# Sequence variants of a minibinder against the heterocyst frequency control protein PatD

The target was the heterocyst frequency control protein PatD from an unclassified cyanobacterium.

Target sequence: MVLESQQQIYLTFQQSLQSFQAVYMTDRTSKLAIQPAFQTLRQIFQQQILTLDLDSLDPIEAAKVQSYHTEMNRQLRLMGMDTLFIQTAKQSTIANQRWEQVNDRLNTLIQYCNILLAG

Starting binder sequence: QRSRREEAMEFAQRLFNALMSRASRLLNKMKKEAEEGSSASSRSERSSEIERLLRRLQALEEFLD

This is the structural model for those sequences.
Amino acid sequence: MVLESQQQIYLTFQQSLQSFQAVYMTDRTSKLAIQPAFQTLRQIFQQQILTLDLDSLDPIEAAKVQSYHTEMNRQLRLMGMDTLFIQTAKQSTIANQRWEQVNDRLNTLIQYCNILLAG
Amino acid sequence: QRSRREEAMEFAQRLFNALMSRASRLLNKMKKEAEEGSSASSRSERSSEIERLLRRLQALEEFLD
Repeated sequence: MVLESQQQIYLTFQQSLQSFQAVYMTDRTSKLAIQPAFQTLRQIFQQQILTLDLDSLDPIEAAKVQSYHTEMNRQLRLMGMDTLFIQTAKQSTIANQRWEQVNDRLNTLIQYCNILLAG
Repeated sequence: QRSRREEAMEFAQRLFNALMSRASRLLNKMKKEAEEGSSASSRSERSSEIERLLRRLQALEEFLD
């Protein structure tokens, strides 16, 4: 779907998603690590994904890639709000629901990277 | 020619990013204050500020969606 030169950027972002997921899954004992790890994830997306030049792609493919970037951006916005909510939540039941939701969004983002990498 | 809607969407995205960055800085400050043994009222004030930022972020997300 994307140029070979662009594939490394999506692999890097996918690796950052997996690294964040590892931090996130161990957070029961280390709540201090989530926010810095999420900031790193946001920075990679903003600096490397959103800055990709899509003009070299076929227009149909460029539109598809842009649609995935738009949806990935939405998932990251929702994750950001979820992680803030988890850290300020007064009720554990509500926080647990947001915990599971963030993991679902991570899996979705990882899958979007797989789709974008597929030729 | 960009439409007024496209301009509003771009502005909303920039504002979302700014508010998210502010919330992240407040969380870091809350963690530092907890390590230094600051008062519970100081941490409660920071938590309330983050909750207000969350409401603004939610409104921006609804506009962007």

All structures and binding effects described here were calculated; none was measured in an experiment.

## E35Q + L54F

The first variant carried E35Q and L54F, both in the binder, and its predicted binding was reduced. The starting sequence therefore remained the parent sequence. Residue 35, on the first helix, had no steady contact with the target before or after the change. Leu54, on the second helix, had packed against target Met81 and Leu84; Phe54 packed against Leu84 and Phe85 instead. One greasy contact replaced another, so the contacts alone do not explain the loss, though the bulkier, stiffer ring may have fitted less easily.

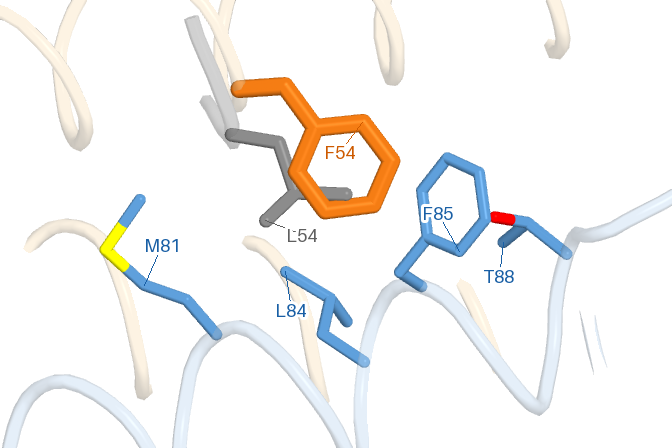
Close-up of L54F near target residues Met81, Leu84, Phe85 and Thr88, with the old side chain in gray, the new one in orange and the target's residues in blue. The close-ups each come from a single predicted structure, whose polar contacts are dashed; the text goes by what most predictions agree on, which may be fewer bonds.

## F16L + N17M + A23T + N28A

With these four mutations on the first helix, computed binding went down sharply, and none was kept. Leu16 and Thr23 held the contacts of the residues they replaced: Arg77 and Met81 for position 16, Leu84 for position 23. Residue 28 touched nothing steadily in either form. Asn17 had made only marginal contact with target Arg42 and Gln46, whereas Met17 lay against Arg77. Elsewhere, binder Gln13 lost its hydrogen bonds to Asn73 and Arg77. A plausible reason is that methionine covered Arg77 without answering its positive charge, but the four mutations were not separated.

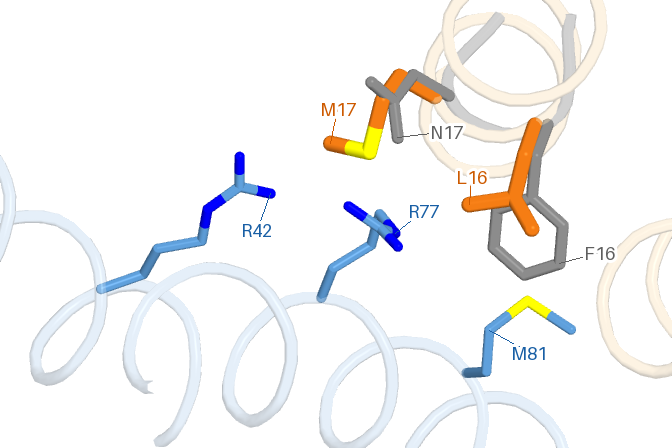
Close-up of F16L and N17M near target residues Arg42, Arg77 and Met81, with the old binder laid onto the new pose.

## K31R + E61F

This pair was expected to hurt binding badly, and the parent sequence stayed as it was. The model no longer placed the binder reliably, so no new contacts can be described. In the parent, Lys31 on the first helix packed against target Leu32. Glu61, on the second helix, formed a salt bridge with Arg77 and packed against Leu78 and Met81. Phenylalanine could still offer a greasy surface but not the negative charge, which may be why the change was so costly. K31R preserved charge, and its own share of the loss is unknown.

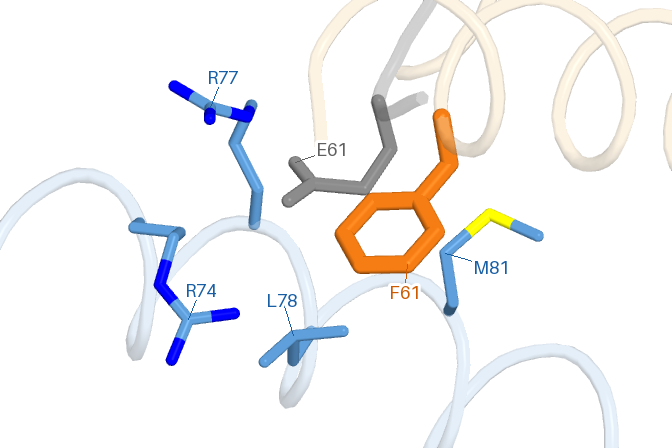
Close-up of E61F near target residues Arg74, Arg77, Leu78 and Met81.

## E61R + L64E

Here too predicted binding was greatly reduced, and neither mutation was carried forward. Glu61 was again the residue bridging to target Arg77, while Leu64, one helical turn further along, packed against the same arginine. The variant had no dependable predicted pose. Arg61 would bring positive charge towards an arginine that had been paired with a negative one, and repulsion is a likely contributor. Glu64 supplied a negative charge nearby, but this evidently did not rescue the pair in the model.

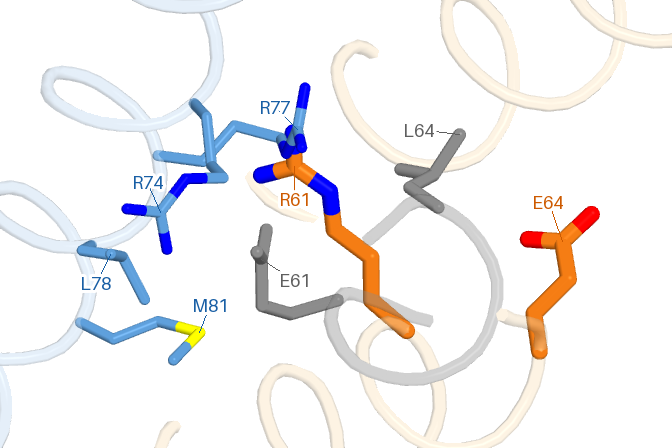
Close-up of E61R and L64E near target residues Arg74, Arg77, Leu78 and Met81, with the variant laid onto the parent's pose.

## L57W + E61W

Two tryptophans on the second helix sent computed binding down by a large margin, leaving the parent sequence unchanged. Leu57 had packed against target Met81, and Glu61 had combined its salt bridge to Arg77 with packing on Leu78 and Met81. The placement of the variant was too uncertain to read contacts from. Tryptophan is much larger than leucine and, unlike glutamate, carries no charge, so crowding and the lost charge pairing could both have mattered; the pair does not tell them apart.

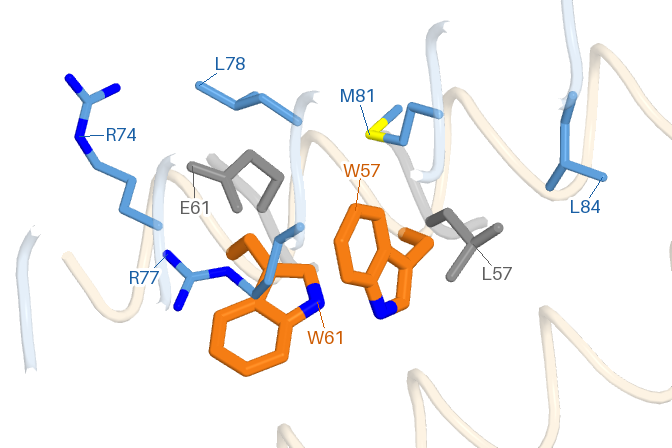
Close-up of L57W and E61W near target residues Arg74, Arg77, Leu78, Met81 and Leu84.

## F16T + S21K + L27E + E51Q

The predicted effect of this set was strongly unfavorable, and all four mutations were dropped. Phe16 had packed against target Arg77 and Met81, and Leu27 against Gln35, Leu84 and Gln87. Ser21 had only grazed Arg42, and Glu51 had no steady contact. No trustworthy pose was obtained for the variant. The likeliest reason is the loss of greasy surface at positions 16 and 27, with a charge introduced at the latter, although the individual contributions were not resolved.

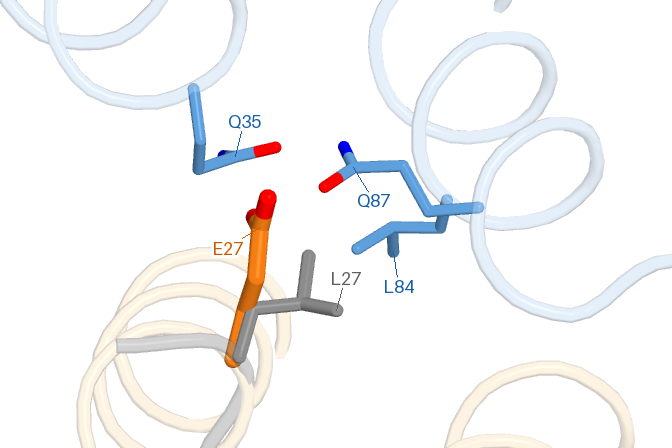
Close-up of L27E near target residues Gln35, Leu84 and Gln87, with the variant laid onto the parent's pose.

## N17D + L54K

Predicted binding was improved by this pair, and both mutations were carried into a new parent sequence. Asp17 formed a salt bridge with target Arg77, where Asn17 had made only marginal contact with other residues. Lys54 gave up the packing of Leu54 on Met81 and Leu84, but packed against Phe85 and Thr88 and hydrogen-bonded to Thr88. The binder also shifted on the target: Gln13 exchanged its hydrogen bonds for packing on Arg77, and Ser24 lost a hydrogen bond to Gln35. The new charge pair and the new polar contact both suit their surroundings, but which mattered more cannot be said.

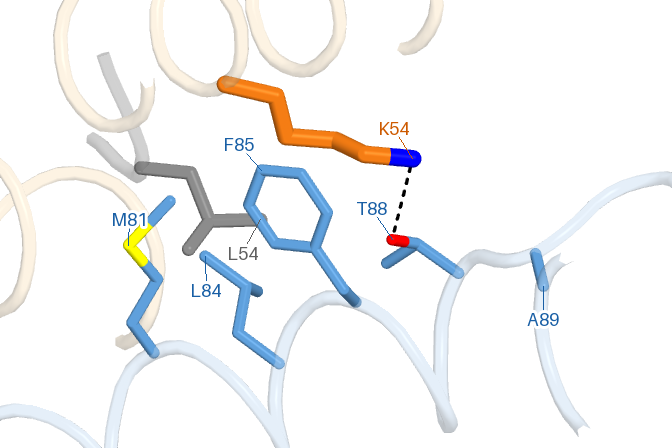
Close-up of L54K near target residues Met81, Leu84, Phe85, Thr88 and Ala89.

## D17E + L57Q + Q58H + D65S

Against the new parent sequence, computed binding fell steeply, and Asp17, Leu57, Gln58 and Asp65 were all retained. Asp17 bridged to target Arg77, Leu57 packed on Met81, and Gln58 packed on Met81 and Phe85. Asp65, at the end of the chain, formed salt bridges with Arg74 and Arg105 and packed on Leu78. The variant could not be placed with confidence. D17E kept the negative charge, so the polar glutamine at greasy position 57 is a more natural suspect, but with four simultaneous changes this remains a guess.

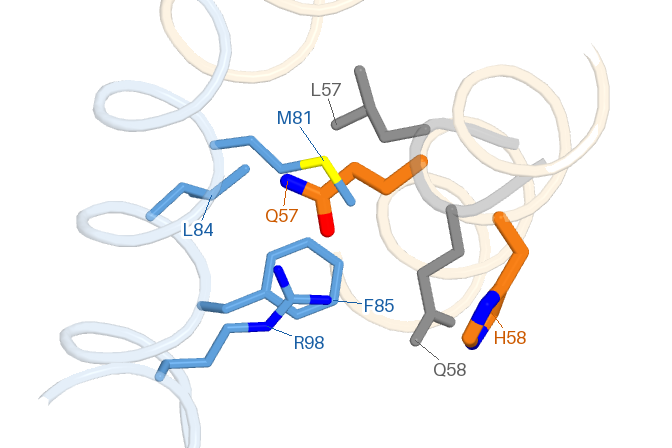
Close-up of L57Q and Q58H near target residues Met81, Leu84, Phe85 and Arg98.

## A23G + E61T

This variant was expected to bind less well than the parent sequence, which was kept. Ala23 had packed on target Leu84; Gly23, without a side chain, scarcely reached it. In the shifted pose Glu61 packed on Met81 and bridged to Arg98, despite lying close to the like-charged Asp82. Thr61 packed on Leu78 and Met81 but lost the salt bridge. Asp17 also exchanged its salt bridge with Arg77 for a hydrogen bond to Gln46. The loss of charge pairing offers a reasonable explanation, with the weaker contact at position 23 a possible addition.

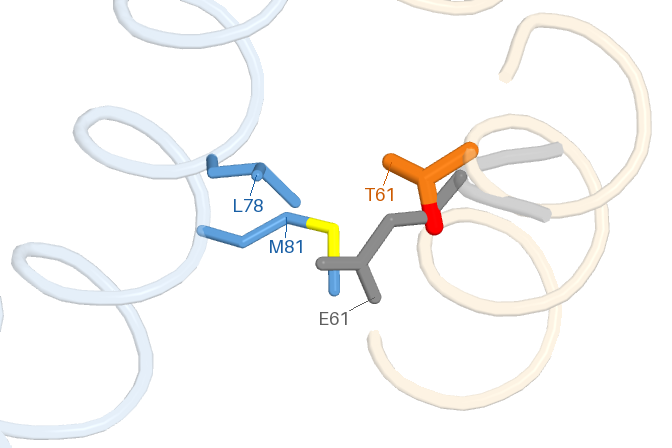
Close-up of E61T near target residues Leu78 and Met81, with the old binder laid onto the new pose.

## S24N + K54R

Together these mutations reduced predicted binding severely, so Ser24 and Lys54 stayed. Asn24 actually gained contact, packing on and hydrogen-bonding to target Gln35, which Ser24 had only brushed. Arg54 still packed on Phe85 but lost both the packing and the hydrogen bond to Thr88, and it came close to the like-charged Arg98. That repulsion and the lost polar contact may have outweighed the gain at position 24. Gln13, Phe16 and Gln58 each lost a packing contact as well.

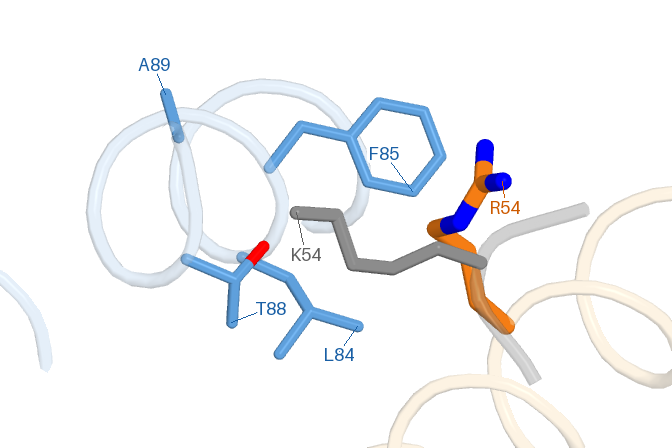
Close-up of K54R near target residues Leu84, Phe85, Thr88 and Ala89.

## S24L + D65Q

Computed binding went up, and Leu24 and Gln65 joined the parent sequence. Leu24 packed on target Gln35 and Gln39, where serine had made only slight contact. Gln65 lost the salt bridges of Asp65 to Arg74 and Arg105 and touched its surroundings only lightly. The broader greasy surface at position 24 is the probable source of the gain, since the contacts at position 65 became weaker. Those salt bridges were evidently not essential to the prediction.

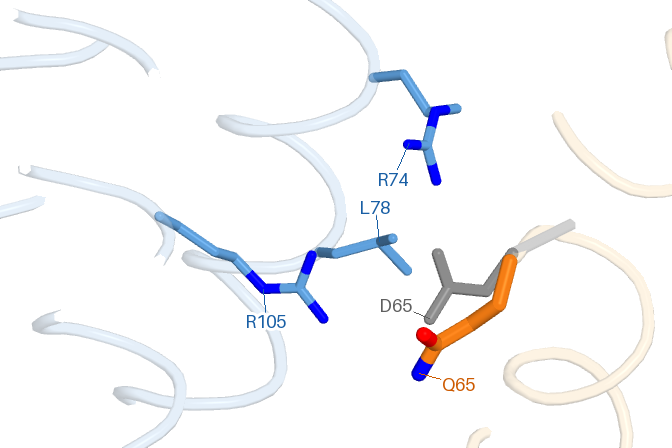
Close-up of D65Q near target residues Arg74, Leu78 and Arg105.

## F16M + M20I

The modelled outcome was weaker binding, and neither mutation was retained. Met16 packed on target Leu78 rather than on Arg77 and Met81, as Phe16 had. Ile20 kept the contacts of Met20 with Gly80 and Met81 but not the one with Leu84; its shorter side chain may explain that gap. Gln13 and Asp17 gained polar or charged contacts with Arg77 and Arg42, respectively, yet these did not compensate in the prediction.

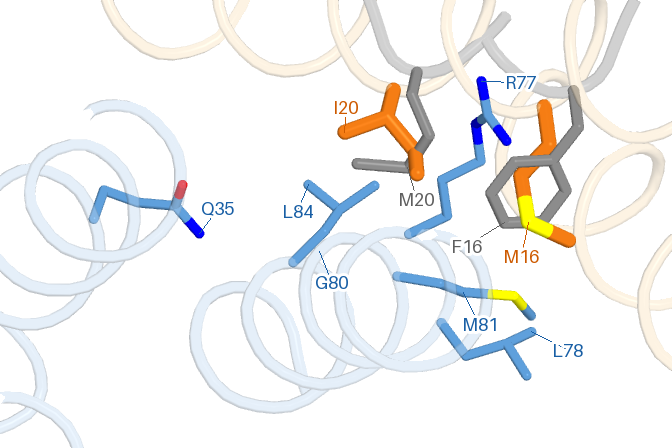
Close-up of F16M and M20I near target residues Gln35, Arg77, Leu78, Gly80, Met81 and Leu84.

## Q13M + M20K

A large drop in predicted binding followed from this pair, and the parent sequence was unchanged. Gln13 had packed on target Arg77, and Met20 on Gly80, Met81 and Leu84. The model gave no dependable arrangement for the variant. Placing a charged lysine among largely greasy neighbors is the simplest explanation, though Q13M was not tested separately.

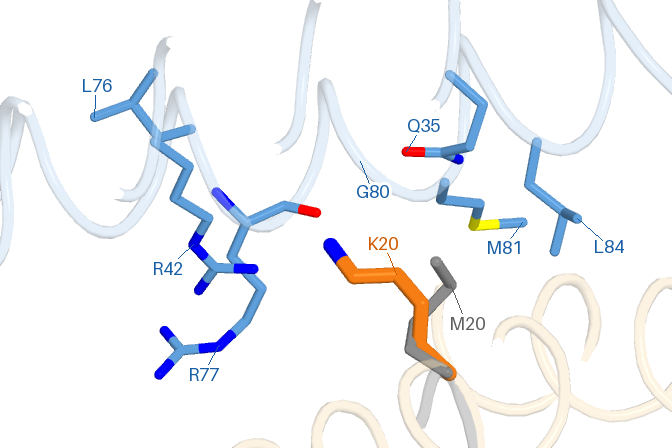
Close-up of M20K near target residues Gln35, Arg42, Leu76, Arg77, Gly80, Met81 and Leu84, with the variant laid onto the parent's pose.

## R5K + E7R + I50M + F63I

This set was expected to help, and all four mutations were carried forward. Residues 5, 7 and 63 had no steady target contact in either form. Met50 packed on target Leu84 and Thr88, whereas Ile50 had only skimmed Thr88; methionine's longer, flexible side chain may account for the better reach. Around it, Ser47 gained a hydrogen bond to Lys90, Lys54 gained one to the backbone of Thr88, and the backbone of Leu64 gained one to Arg74. The contacts point to I50M, but do not prove that it acted alone.

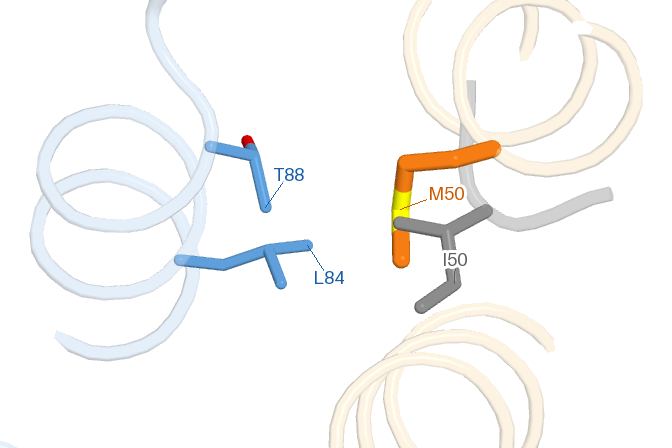
Close-up of I50M near target residues Leu84 and Thr88.

## F16Y + K31Y

Predicted binding declined with these two tyrosines, and Phe16 and Lys31 were kept. The side chain of Tyr16 hydrogen-bonded to the backbone of target Arg77 and still packed on that residue, but contact with Met81 was lost. Tyr31 packed on the target's Lys31 and Leu32, while the binder's Lys31 had made only a faint contact with Gln87. The pose moved, and Asp17 bridged to Arg42 instead of Arg77. The lost greasy contact at Met81 may have cost more than the new hydrogen bond returned.

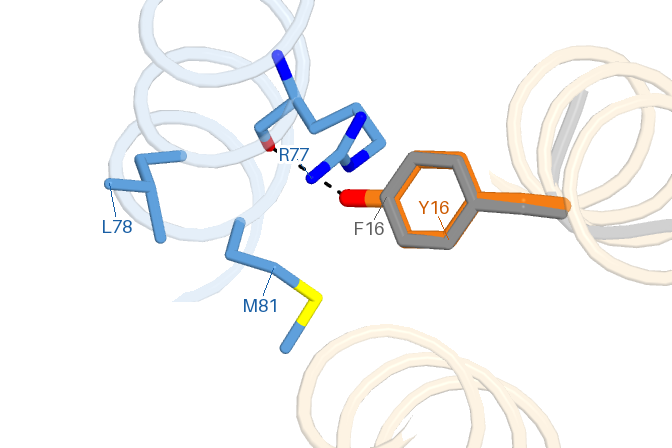
Close-up of F16Y near target residues Arg77, Leu78 and Met81, with the old binder laid onto the new pose.

## F16Y + K54V

Pairing the same tyrosine with K54V produced a much larger fall in computed binding, and again nothing was carried forward. Tyr16 made the same contacts as before, and Asp17 again moved from Arg77 to Arg42. Val54 packed on target Leu84 and Phe85 but lost the packing and hydrogen bonds that Lys54 had made with Thr88. Because F16Y was common to both variants, the deeper loss suggests that K54V was the more damaging partner, plausibly because valine cannot supply lysine's polar contact.

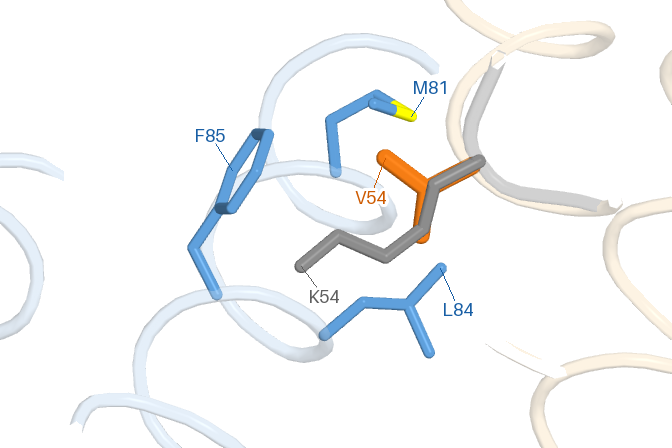
Close-up of K54V near target residues Met81, Leu84 and Phe85, with the old binder laid onto the new pose.

## L24V + L64A

Trimming these two leucines was predicted to weaken binding, so both were retained. Val24 only lightly touched target Gln35, on which Leu24 had packed. Ala64 lost the backbone hydrogen bond to Arg74 and made just a slight contact there. Smaller side chains probably left less surface covered, but the two losses were not separated.

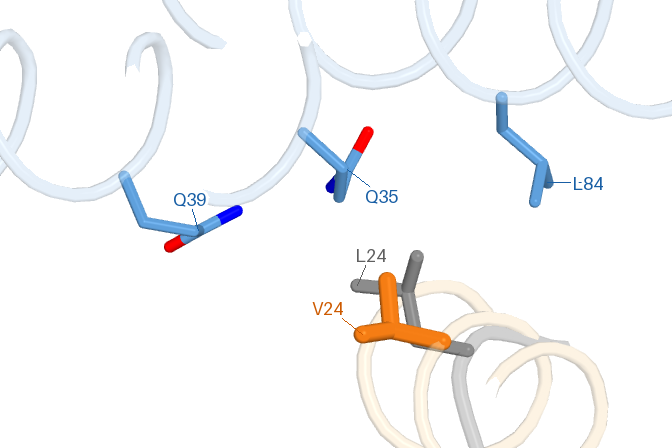
Close-up of L24V near target residues Gln35, Gln39 and Leu84.

## A23K + K31R

The final variant was expected to bind far less well, and the parent sequence remained in place. Ala23 had packed on target Leu84, and Lys31 had lightly touched Gln87. The predicted pose was not reliable. A long, charged lysine in place of a small alanine beside Leu84 is a likely problem; K31R, which kept its charge, is harder to interpret from the contacts.

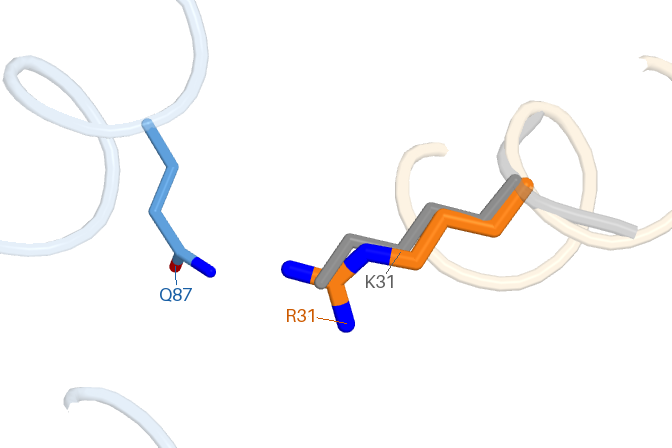
Close-up of K31R near target residue Gln87.

## The best sequence

The best sequence was the parent reached with R5K + E7R + I50M + F63I, which also contained N17D, L54K, S24L and D65Q. Its predicted binding was far better than that of the starting sequence.

Final binder sequence: QRSRKERAMEFAQRLFDALMSRALRLLNKMKKEAEEGSSASSRSERSSEMERLKRRLQALEEILQ

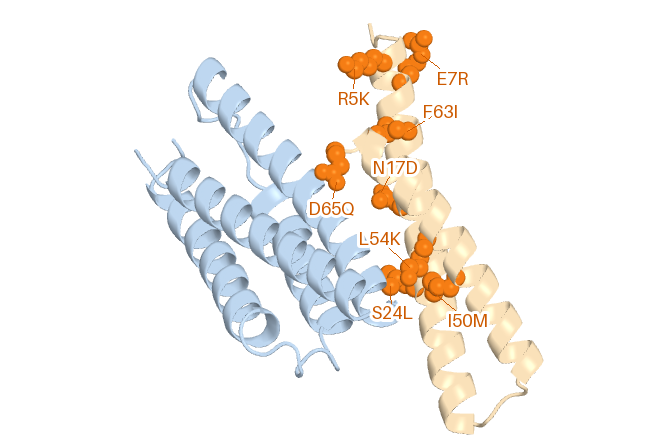
The whole final complex, with the target in pale blue, the binder in pale orange and the side chains that differ from the start shown as orange spheres.

## What this target wants from a binder

The predictions favored a greasy core on the two binder helices, set against target Met81 and Leu84. Phe16, Met20 and Leu57 carried much of it, and every replacement tested there occurred in a weaker variant. Leu27 belonged to the same surface, where glutamate accompanied a large loss. Position 23 favored a small alanine over glycine, threonine or lysine, and position 50 appeared to favor methionine.

Around this core, charge had to match. Asp17 suited Arg77, and Glu61 suited the nearby arginines; phenylalanine, tryptophan, arginine and threonine at position 61 all came with losses. Lys54 was favored beside Phe85 and Thr88, where a polar end could be used, while leucine, phenylalanine, arginine and valine appeared in weaker sequences. Position 24 favored leucine against Gln35, over serine, asparagine or valine.

The predictions advise against placing charge in the greasy core, positive charge near the target's arginines, or shortened side chains at positions 24 and 64. They do not reward every salt bridge, since those of Asp65 proved dispensable. Most mutations were tested in combination, so these preferences are best read as well-supported suggestions for some positions and tentative ones for the rest.